Tuning a minibinder against the chaperone SpaK

SpaK is a type III secretion chaperone from Pseudomonadota. The site studied here combines a beta strand with a neighbouring, largely hydrophobic surface formed by strands and helices.

Target sequence: MSEKMDDQSHSLGRSLNSVTYSPLSFSQNIHHELSSLVRDALTELGVSDQLLHGFDSHSTIAIDLNEGLSINISLVDDRLFIWSFIPIGEELLIDNARHIMPVLTTVMEYVETGHLTLGKCNDGFELKALINPGALLENKFSEVIYGFYGALKIVSSHR

Starting binder, 89 residues: RIKIFEQTLSLRVTMGKGSSGGIFYKLAQQALKAIKKIIKERNPKNQEEIDKEIEKAEKELKEEFEKLEKDGKIEIELEVKDIEVEEEE

Predicted starting complex, target first:
């Protein structure tokens, strides 16, 4: 009987999470899991097979926001990061902590550690997350970016 | 003369040699979809114009990624306008 053997979706999700915590590269795992489905979708949109070749490199996508902020998406050593630099002083960050802490303590889907991190750097702070390949496999990465945008607005705003 | 309030978002894509071009095309498409939601949030009255601007950006993105192998590096800047317009003579 066929109904008890629908394990592929469960195995796929678990395999993606397992591989993400293993040292295997993001692109190798995405290529293995998405190769037929993603190729068919990209080919249907008219993307050439040449763009489907895997390469090891650093690549960046930046969304420049009109307030001098950017949302950056980087593939570094086959790890997918979403991040933004926030040019805010520590005093202003602390003054807004009651609005910022709920953002940092809320679980965000497809973030490998479950939560966004806010780290101090030279002239401000960096909001950052390591992204699970499932976001791309499930065509949900736009929702991740939009959620990150919402978090960025809260962390970067002053009241 | 009409005073136009313009807001723009831009998408920049930079690919190094050896990048997974197909994966990054998919990521860029997802970024445009997120930009669409952001601009619609900022300007709920101009939904159809926003859809048209995003469709234009998607076509331009596709064309630029088809050139990928020639240049080995792409930088694409797409502006999507979020406009409130009052027309005057």
């Amino acid at each position: 009987m066929s109904e008890k053997m629908d394990d592929q979706s469960h195995s796929l999700g678990r395999s993606l999470n397992s591989v993400t915590y293993s040292p295997l590269s993001f692109s190798q795992n995405i290529h293995h899991e998405l190769s037929s489905l993603v190729r068919d979708a990209l080919t249907e949109l008219g993307v050439s097979d040449q763009l489907l070749h895997g390469f090891d490199s650093h690549s960046t996508i930046a969304i420049d926001l009109n307030e001098g902020l950017s949302i950056n998406i980087s593939l570094v050593d086959d790890r997918l990061f979403i991040w933004s630099f926030i040019p805010i002083g520590e005093e202003l960050l602390i003054d807004n902590a009651r609005h910022i802490m709920p953002v940092l303590t809320t679980v965000m889907e497809y973030v490998e550690t479950g939560h966004l991190t806010l780290g101090k750097c030279n002239d401000g702070f960096e909001l950052k997350a390591l992204i699970n390949p499932g976001a791309l496999l499930e065509n949900k990465f736009s929702e991740v970016i939009y959620g990150f945008y919402g978090a960025l607005k809260i962390v970067s705003s002053h009241r | 003369r009409i005073k136009i309030f313009e807001q723009t978002l831009s998408l920049r894509v930079t690919m190094g040699k050896g990048s997974s071009g197909g994966i990054f095309y998919k990521l860029a498409q997802q970024a445009l979809k997120a930009i669409k939601k952001i601009i619609k949030e900022r300007n709920p009255k101009n939904q159809e114009e926003i859809d048209k601007e995003i469709e234009k950006a998607e076509k331009e993105l596709k064309e630029e990624f088809e050139k990928l192998e020639k240049d080995g590096k792409i930088e694409i800047e797409l502006e999507v306008k979020d406009i409130e317009v009052e027309e005057e003579e």

The binder's first strand paired with target residues Thr60 to Asp64, while its first helix lay across target Ile61, Ile63 and the helix running from Phe141 to Lys153. All structures and binding changes here were computed, not measured. Each mutant was compared with the parent, meaning the best design up to that point. Residues belong to the binder unless marked as the target's.

F24Y+L27Q changed two helix residues: Phe24 lay against target Ser59, Thr60, Ile61 and Leu75, and Leu27 against target Ile61, Leu80, Leu136 and Phe141. Computed binding went down sharply. The mutant could not be placed reliably. A polar glutamine in such greasy surroundings was a likely cause, although the tyrosine may have contributed.

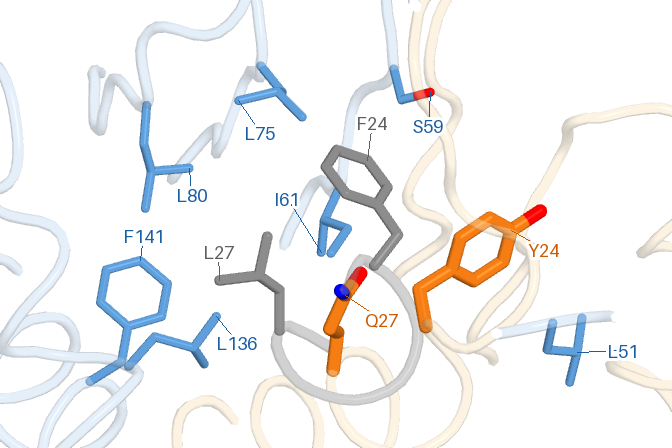
F24Y+L27Q near target Ile61, Leu75 and Phe141, with old side chains gray, new ones orange and target residues blue. Throughout, dashed lines are the polar contacts of just the one model drawn; some don't hold up in repeat predictions, and the text doesn't count them.

In S10T+S20D+K37M, Ser10 had hydrogen bonded to target Asp64, loop residue Ser20 had no lasting partner, and Lys37 had rested on target Tyr146. This mutant was superior by the score and became the parent. Thr10 kept the backbone bond, Met37 covered target Ser142 and Tyr146, and Ile23 reached target Val38. Methionine may suit the aromatic surface better than lysine, but its effect was not isolated.

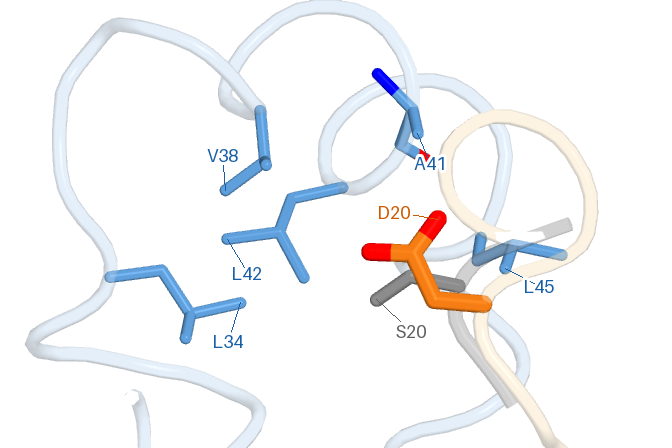
S20D with target Leu34, Val38 and Leu42.

L27R+I35V+E41H replaced Leu27 in its hydrophobic pocket, Ile35 on target Ile63, and Glu41, which bonded to target Tyr146 and Lys153. It was predicted to weaken binding greatly, and no dependable complex emerged. Burying a charge at position 27 was probably costly.

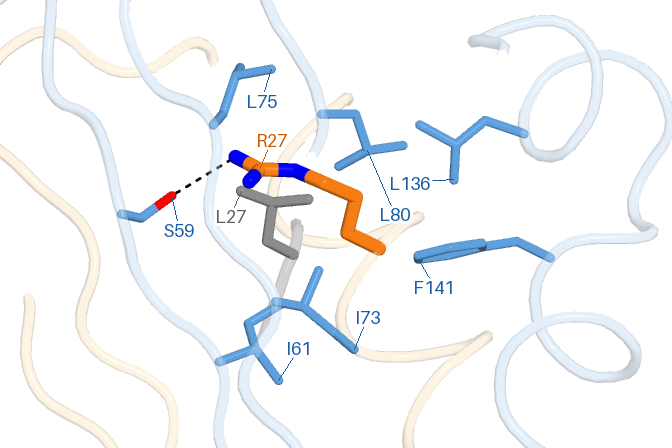
L27R among target Ile61, Leu80, Leu136 and Phe141.

Q30D+A31V altered Gln30, which hydrogen bonded to the backbone of target Phe141 and Ser142, and Ala31, which faced target Ile63. The mutant was far inferior by the score. Asp30 lost those bonds, while Val31 touched target Ile61 as well as Ile63. The added charge, crowding by valine, or both could explain the drop.

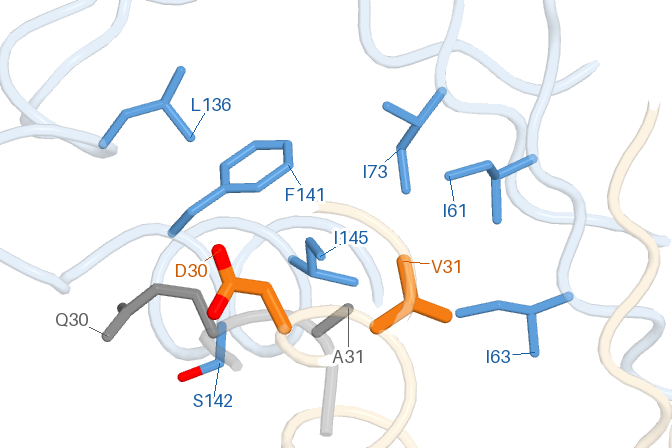
Q30D+A31V beside target Ile61, Ile63, Phe141 and Ser142.

R42E+D71G reversed the charge of Arg42, a hydrogen bond partner of target Tyr149, and changed Asp71, outside the interface. Computed binding went up, and both swaps were carried forward. Glu42 kept the hydrogen bond and added a salt bridge to target Lys153, suggesting that better charge pairing helped.

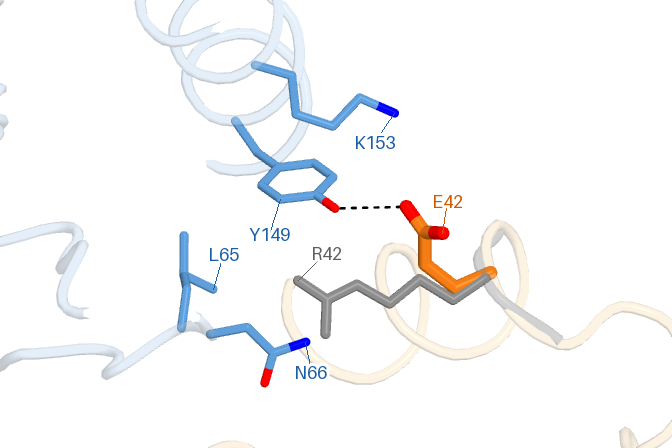
R42E with target Tyr149 and Lys153.

L11W+M15S involved two strand residues at the fringe: Leu11 grazed target Ile61 to Ile63, and Met15 grazed target Ser59. By the model, this mutant was much less likely to bind. Trp11 met target Ile61, but the binder shifted and Thr10 and Arg12 lost packing against the target strand. The bulky ring may have disturbed the pairing.

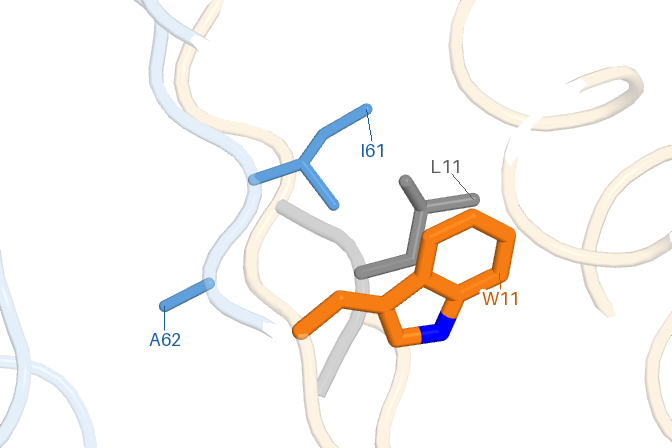
L11W beside target Ile61 and Ala62.

M15R+F24M+E41L combined swaps at the peripheral Met15, at Phe24 over target Ile61 and its neighbours, and at Glu41 beside target Tyr146 and Lys153. Computed binding was about unchanged, so the parent stayed. Met24 still touched target Ser59 and Ile61, and Leu41 leaned on target Tyr146 without any polar bonds. Neither the ring at 24 nor the charge at 41 seemed essential.

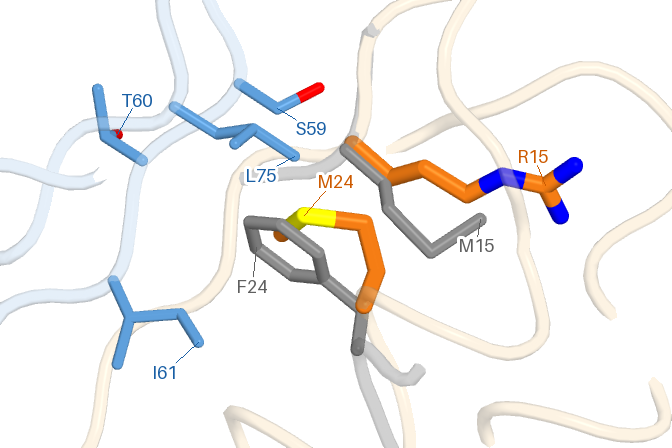
M15R+F24M near target Ser59, Ile61 and Leu75.

K17Y+Q30Y put tyrosines in place of Lys17, a loop residue skimming target Asp56, and Gln30, which sat against target Asn139, Phe141 and Ser142. The score hardly moved, and neither was kept. Tyr17 found no stable partner, but Tyr30 hydrogen bonded to target Leu136, Asn139 and Ser142, perhaps making up for glutamine's bonds.

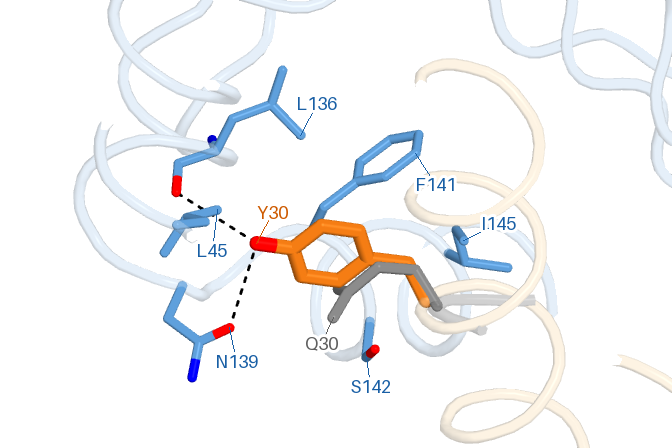
Q30Y with target Leu136, Asn139, Phe141 and Ser142.

L11M+R12A changed the loosely engaged Leu11 along with Arg12, which paired with the backbone of target Ala62 and formed a salt bridge to target Asp64. The swaps were predicted to weaken binding. Met11 reached target Ile61, but the binder moved and Ala12 made neither of arginine's bonds. A long side chain at 12 may steady the strand.

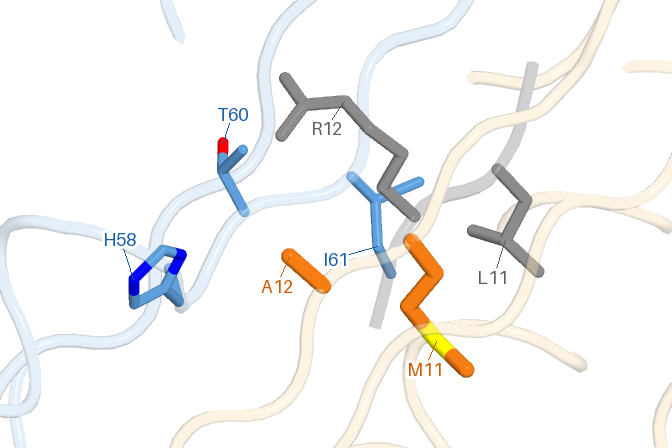
L11M+R12A near target His58, Thr60 and Ile61.

A31M+E41S enlarged Ala31, opposite target Ile63, and shortened Glu41, next to target Tyr146 and Lys153. Computed binding fell steeply. Met31 pushed in among target Ile61, Ala62, Ile63, Ile73 and Ile145, strand packing loosened, and Ser41 lacked glutamate's polar bonds. Since Leu41 had managed without those bonds, crowding at 31 seemed the likelier cause.

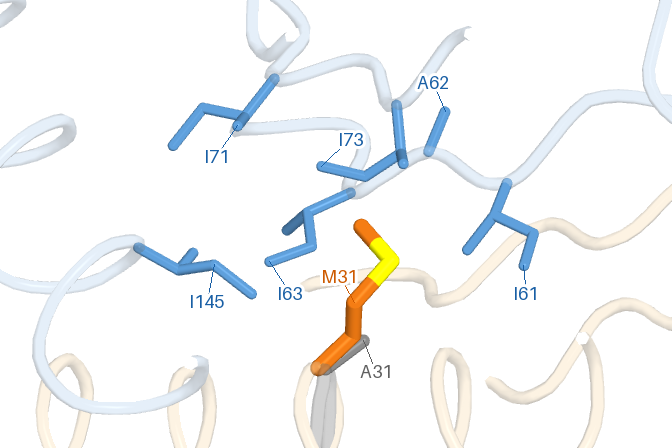
A31M among target Ile61, Ile63, Ile73 and Ile145.

F24G+A34I removed the ring covering target Ile61 and Leu75 and enlarged Ala34, which nestled against target Ser142 and Ile145. The result was far inferior by the score. The binder shifted, Gly24 made only glancing contact, and Ile34 additionally met target Ile63 and Tyr146. A gap at one spot and excess bulk at the other could both have hurt.

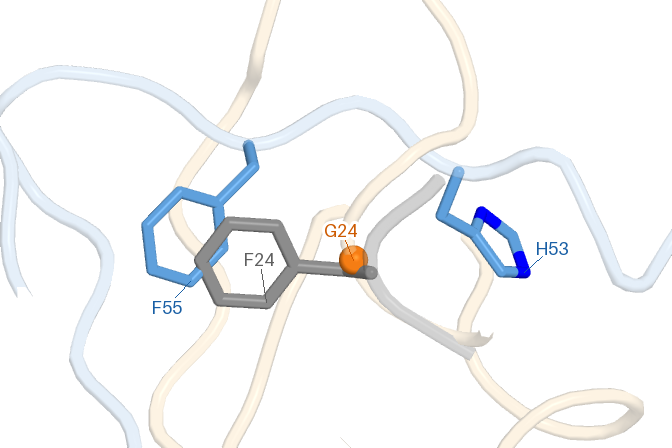
F24G with target His53 and Phe55.

In K33E+A34R, both original residues had touched target Ser142, and Ala34 also touched target Ile145. The model made binding far less likely and gave no trustworthy placement. Arginine probably could not fit alanine's tight space, though the charge reversal at 33 may also have mattered.

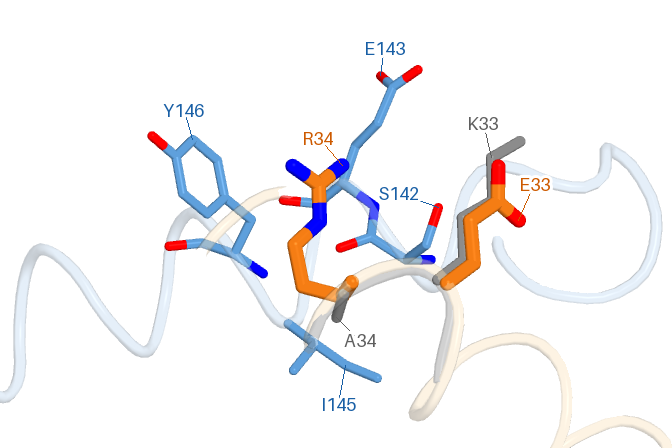
K33E+A34R near target Ser142, Glu143 and Ile145.

T10N+S19A+I35M changed Thr10, paired with target Asp64, Ser19, hydrogen bonded to target Ser59, and Ile35, resting on target Ile63. Computed binding stayed about level, and the parent was retained. Asn10 and Met35 preserved the old contacts, while Ala19 lost a hydrogen bond that apparently mattered little.

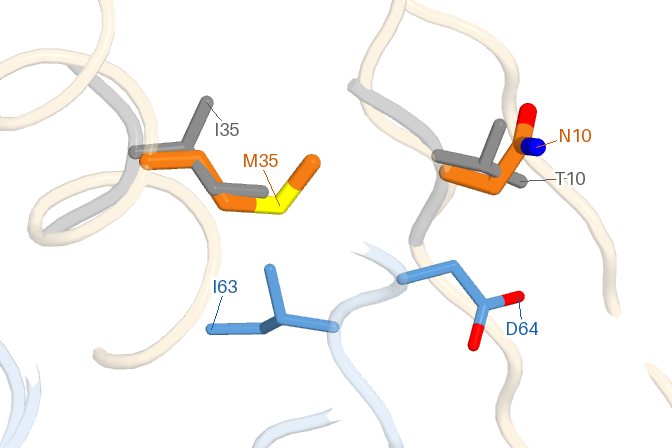
T10N+I35M beside target Ile63 and Asp64.

R12Y+A31G replaced the arginine bridging to target Asp64 and removed the methyl group facing target Ile63. Computed binding went down. The binder shifted, with Tyr12 keeping the backbone pairing but not the salt bridge, and Gly31 scarcely reaching the target. Glycine may have left a void or loosened the helix.

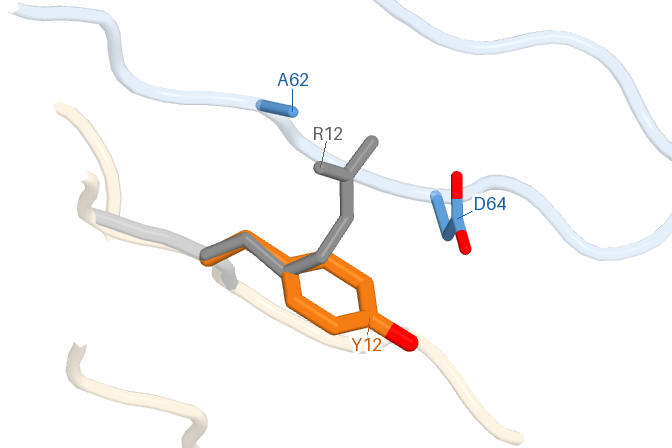
R12Y with target Ala62 and Asp64.

I38F+E42L altered Ile38, which lay on target Tyr146 and Tyr149, and Glu42, bonded to target Tyr149 and Lys153. This mutant was inferior by the score. Phe38 extended to target Ile63, Ile71 and Ile145, but Leu42 lost both polar bonds. That loss may have outweighed the extra packing, or the ring may have been too large.

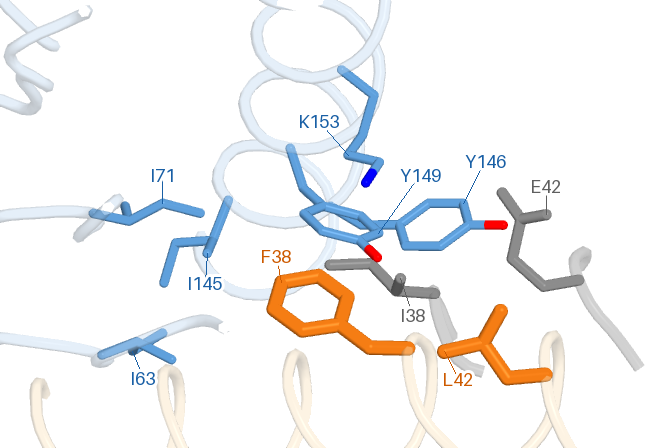
I38F+E42L near target Tyr146, Tyr149 and Lys153.

F24L+F65M+E77T changed Phe24, on target Ser59 to Ile61 and Leu75, plus Phe65 in the second helix and Glu77 in the second strand, neither in steady contact. It was predicted to strengthen binding and became the parent. Leu24 touched only target Ser59 and Ile61, and the other two stayed out of the interface, so the contacts did not explain the gain.

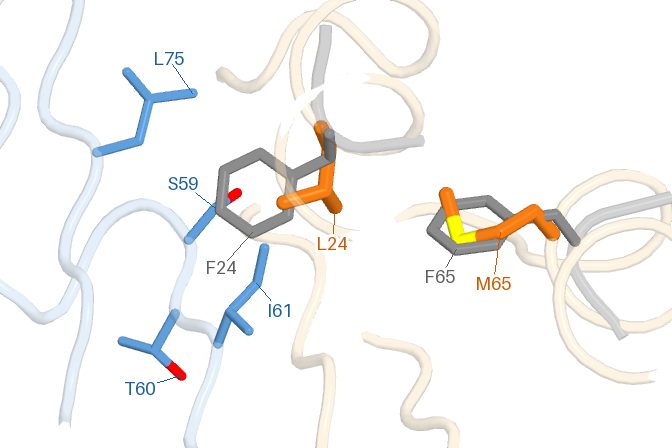
F24L+F65M with target Ser59, Ile61 and Leu75.

Q7N+M15R+Q30S swapped Gln7 and Met15, which brushed target Asn66 and Ser59 respectively, and Gln30, bonded to target Phe141 and Ser142. It roughly tied with the parent by the score and was dropped. Ser30 only touched target Phe141, but Ile4 gained contacts with target Leu65, Asn66 and Leu69, possibly compensating.

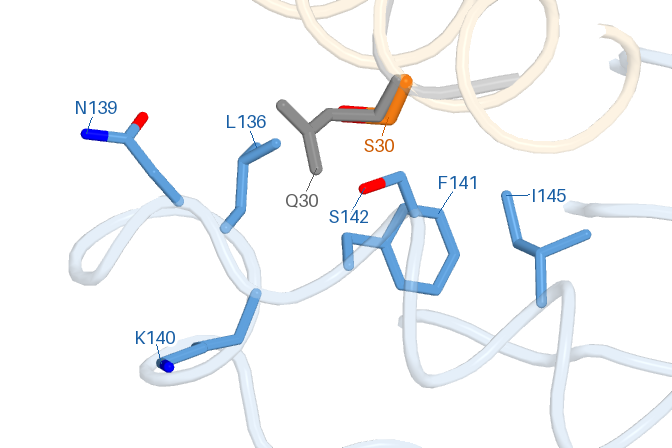
Q30S near target Asn139, Phe141 and Ser142.

L9P+R12F+E41D replaced Leu9 on target Leu65, Arg12 on target Ala62 and Asp64, and Glu41 on target Tyr146. Predicted binding was much the same, leaving the parent in place. Pro9 made little contact, but Ile38 now reached target Leu65, Phe12 held the backbone pairing, and Asp41 kept its hydrogen bond. The salt bridge at 12 thus appeared dispensable.

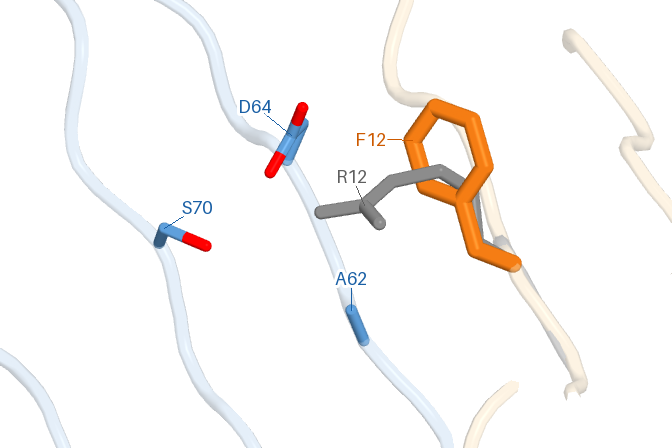
R12F with target Ala62, Asp64 and Ser70.

The best design overall carried S10T+S20D+F24L+K37M+R42E+F65M+D71G+E77T. It was far superior to the start by the score, with a confidently predicted interface.

Final sequence: RIKIFEQTLTLRVTMGKGSDGGILYKLAQQALKAIKMIIKEENPKNQEEIDKEIEKAEKELKEEMEKLEKGGKIEITLEVKDIEVEEEE

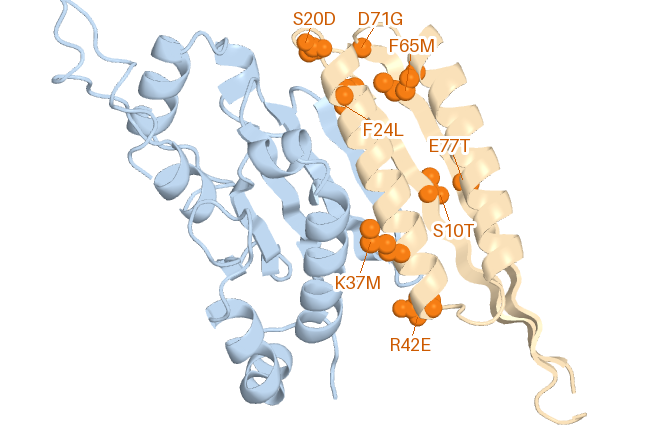
The final complex, with the target pale blue, the binder pale orange and side chains changed from the start as orange spheres.

Because swaps always came in groups, the lessons for single positions are inferences. The predictions favored a binder strand whose residues 10, 12 and 14 paired with the backbone of target Asp64, Ala62 and Thr60, with a sizeable side chain such as arginine or phenylalanine at 12. Along the helix, they favored a hydrophobic residue such as leucine at 24, leucine in the pocket at 27, and alanine at 31 and 34, close against target Ile63 and Ile145. Gln30 or Tyr30 supplied hydrogen bonds near target Ser142, Met37 and Ile38 covered target Tyr146, and Glu42 complemented target Tyr149 and Lys153. Positions 10, 19, 35 and 41 allowed some variety.

The predictions argued against polar or charged residues at 27, anything larger than alanine at 31 or 34, glycine at 24 or 31, aspartate at 30, and tryptophan or methionine at 11. Larger side chains often touched more of the target while computed binding fell, so a close fit that preserved the strand pairing appeared to matter more than added contact.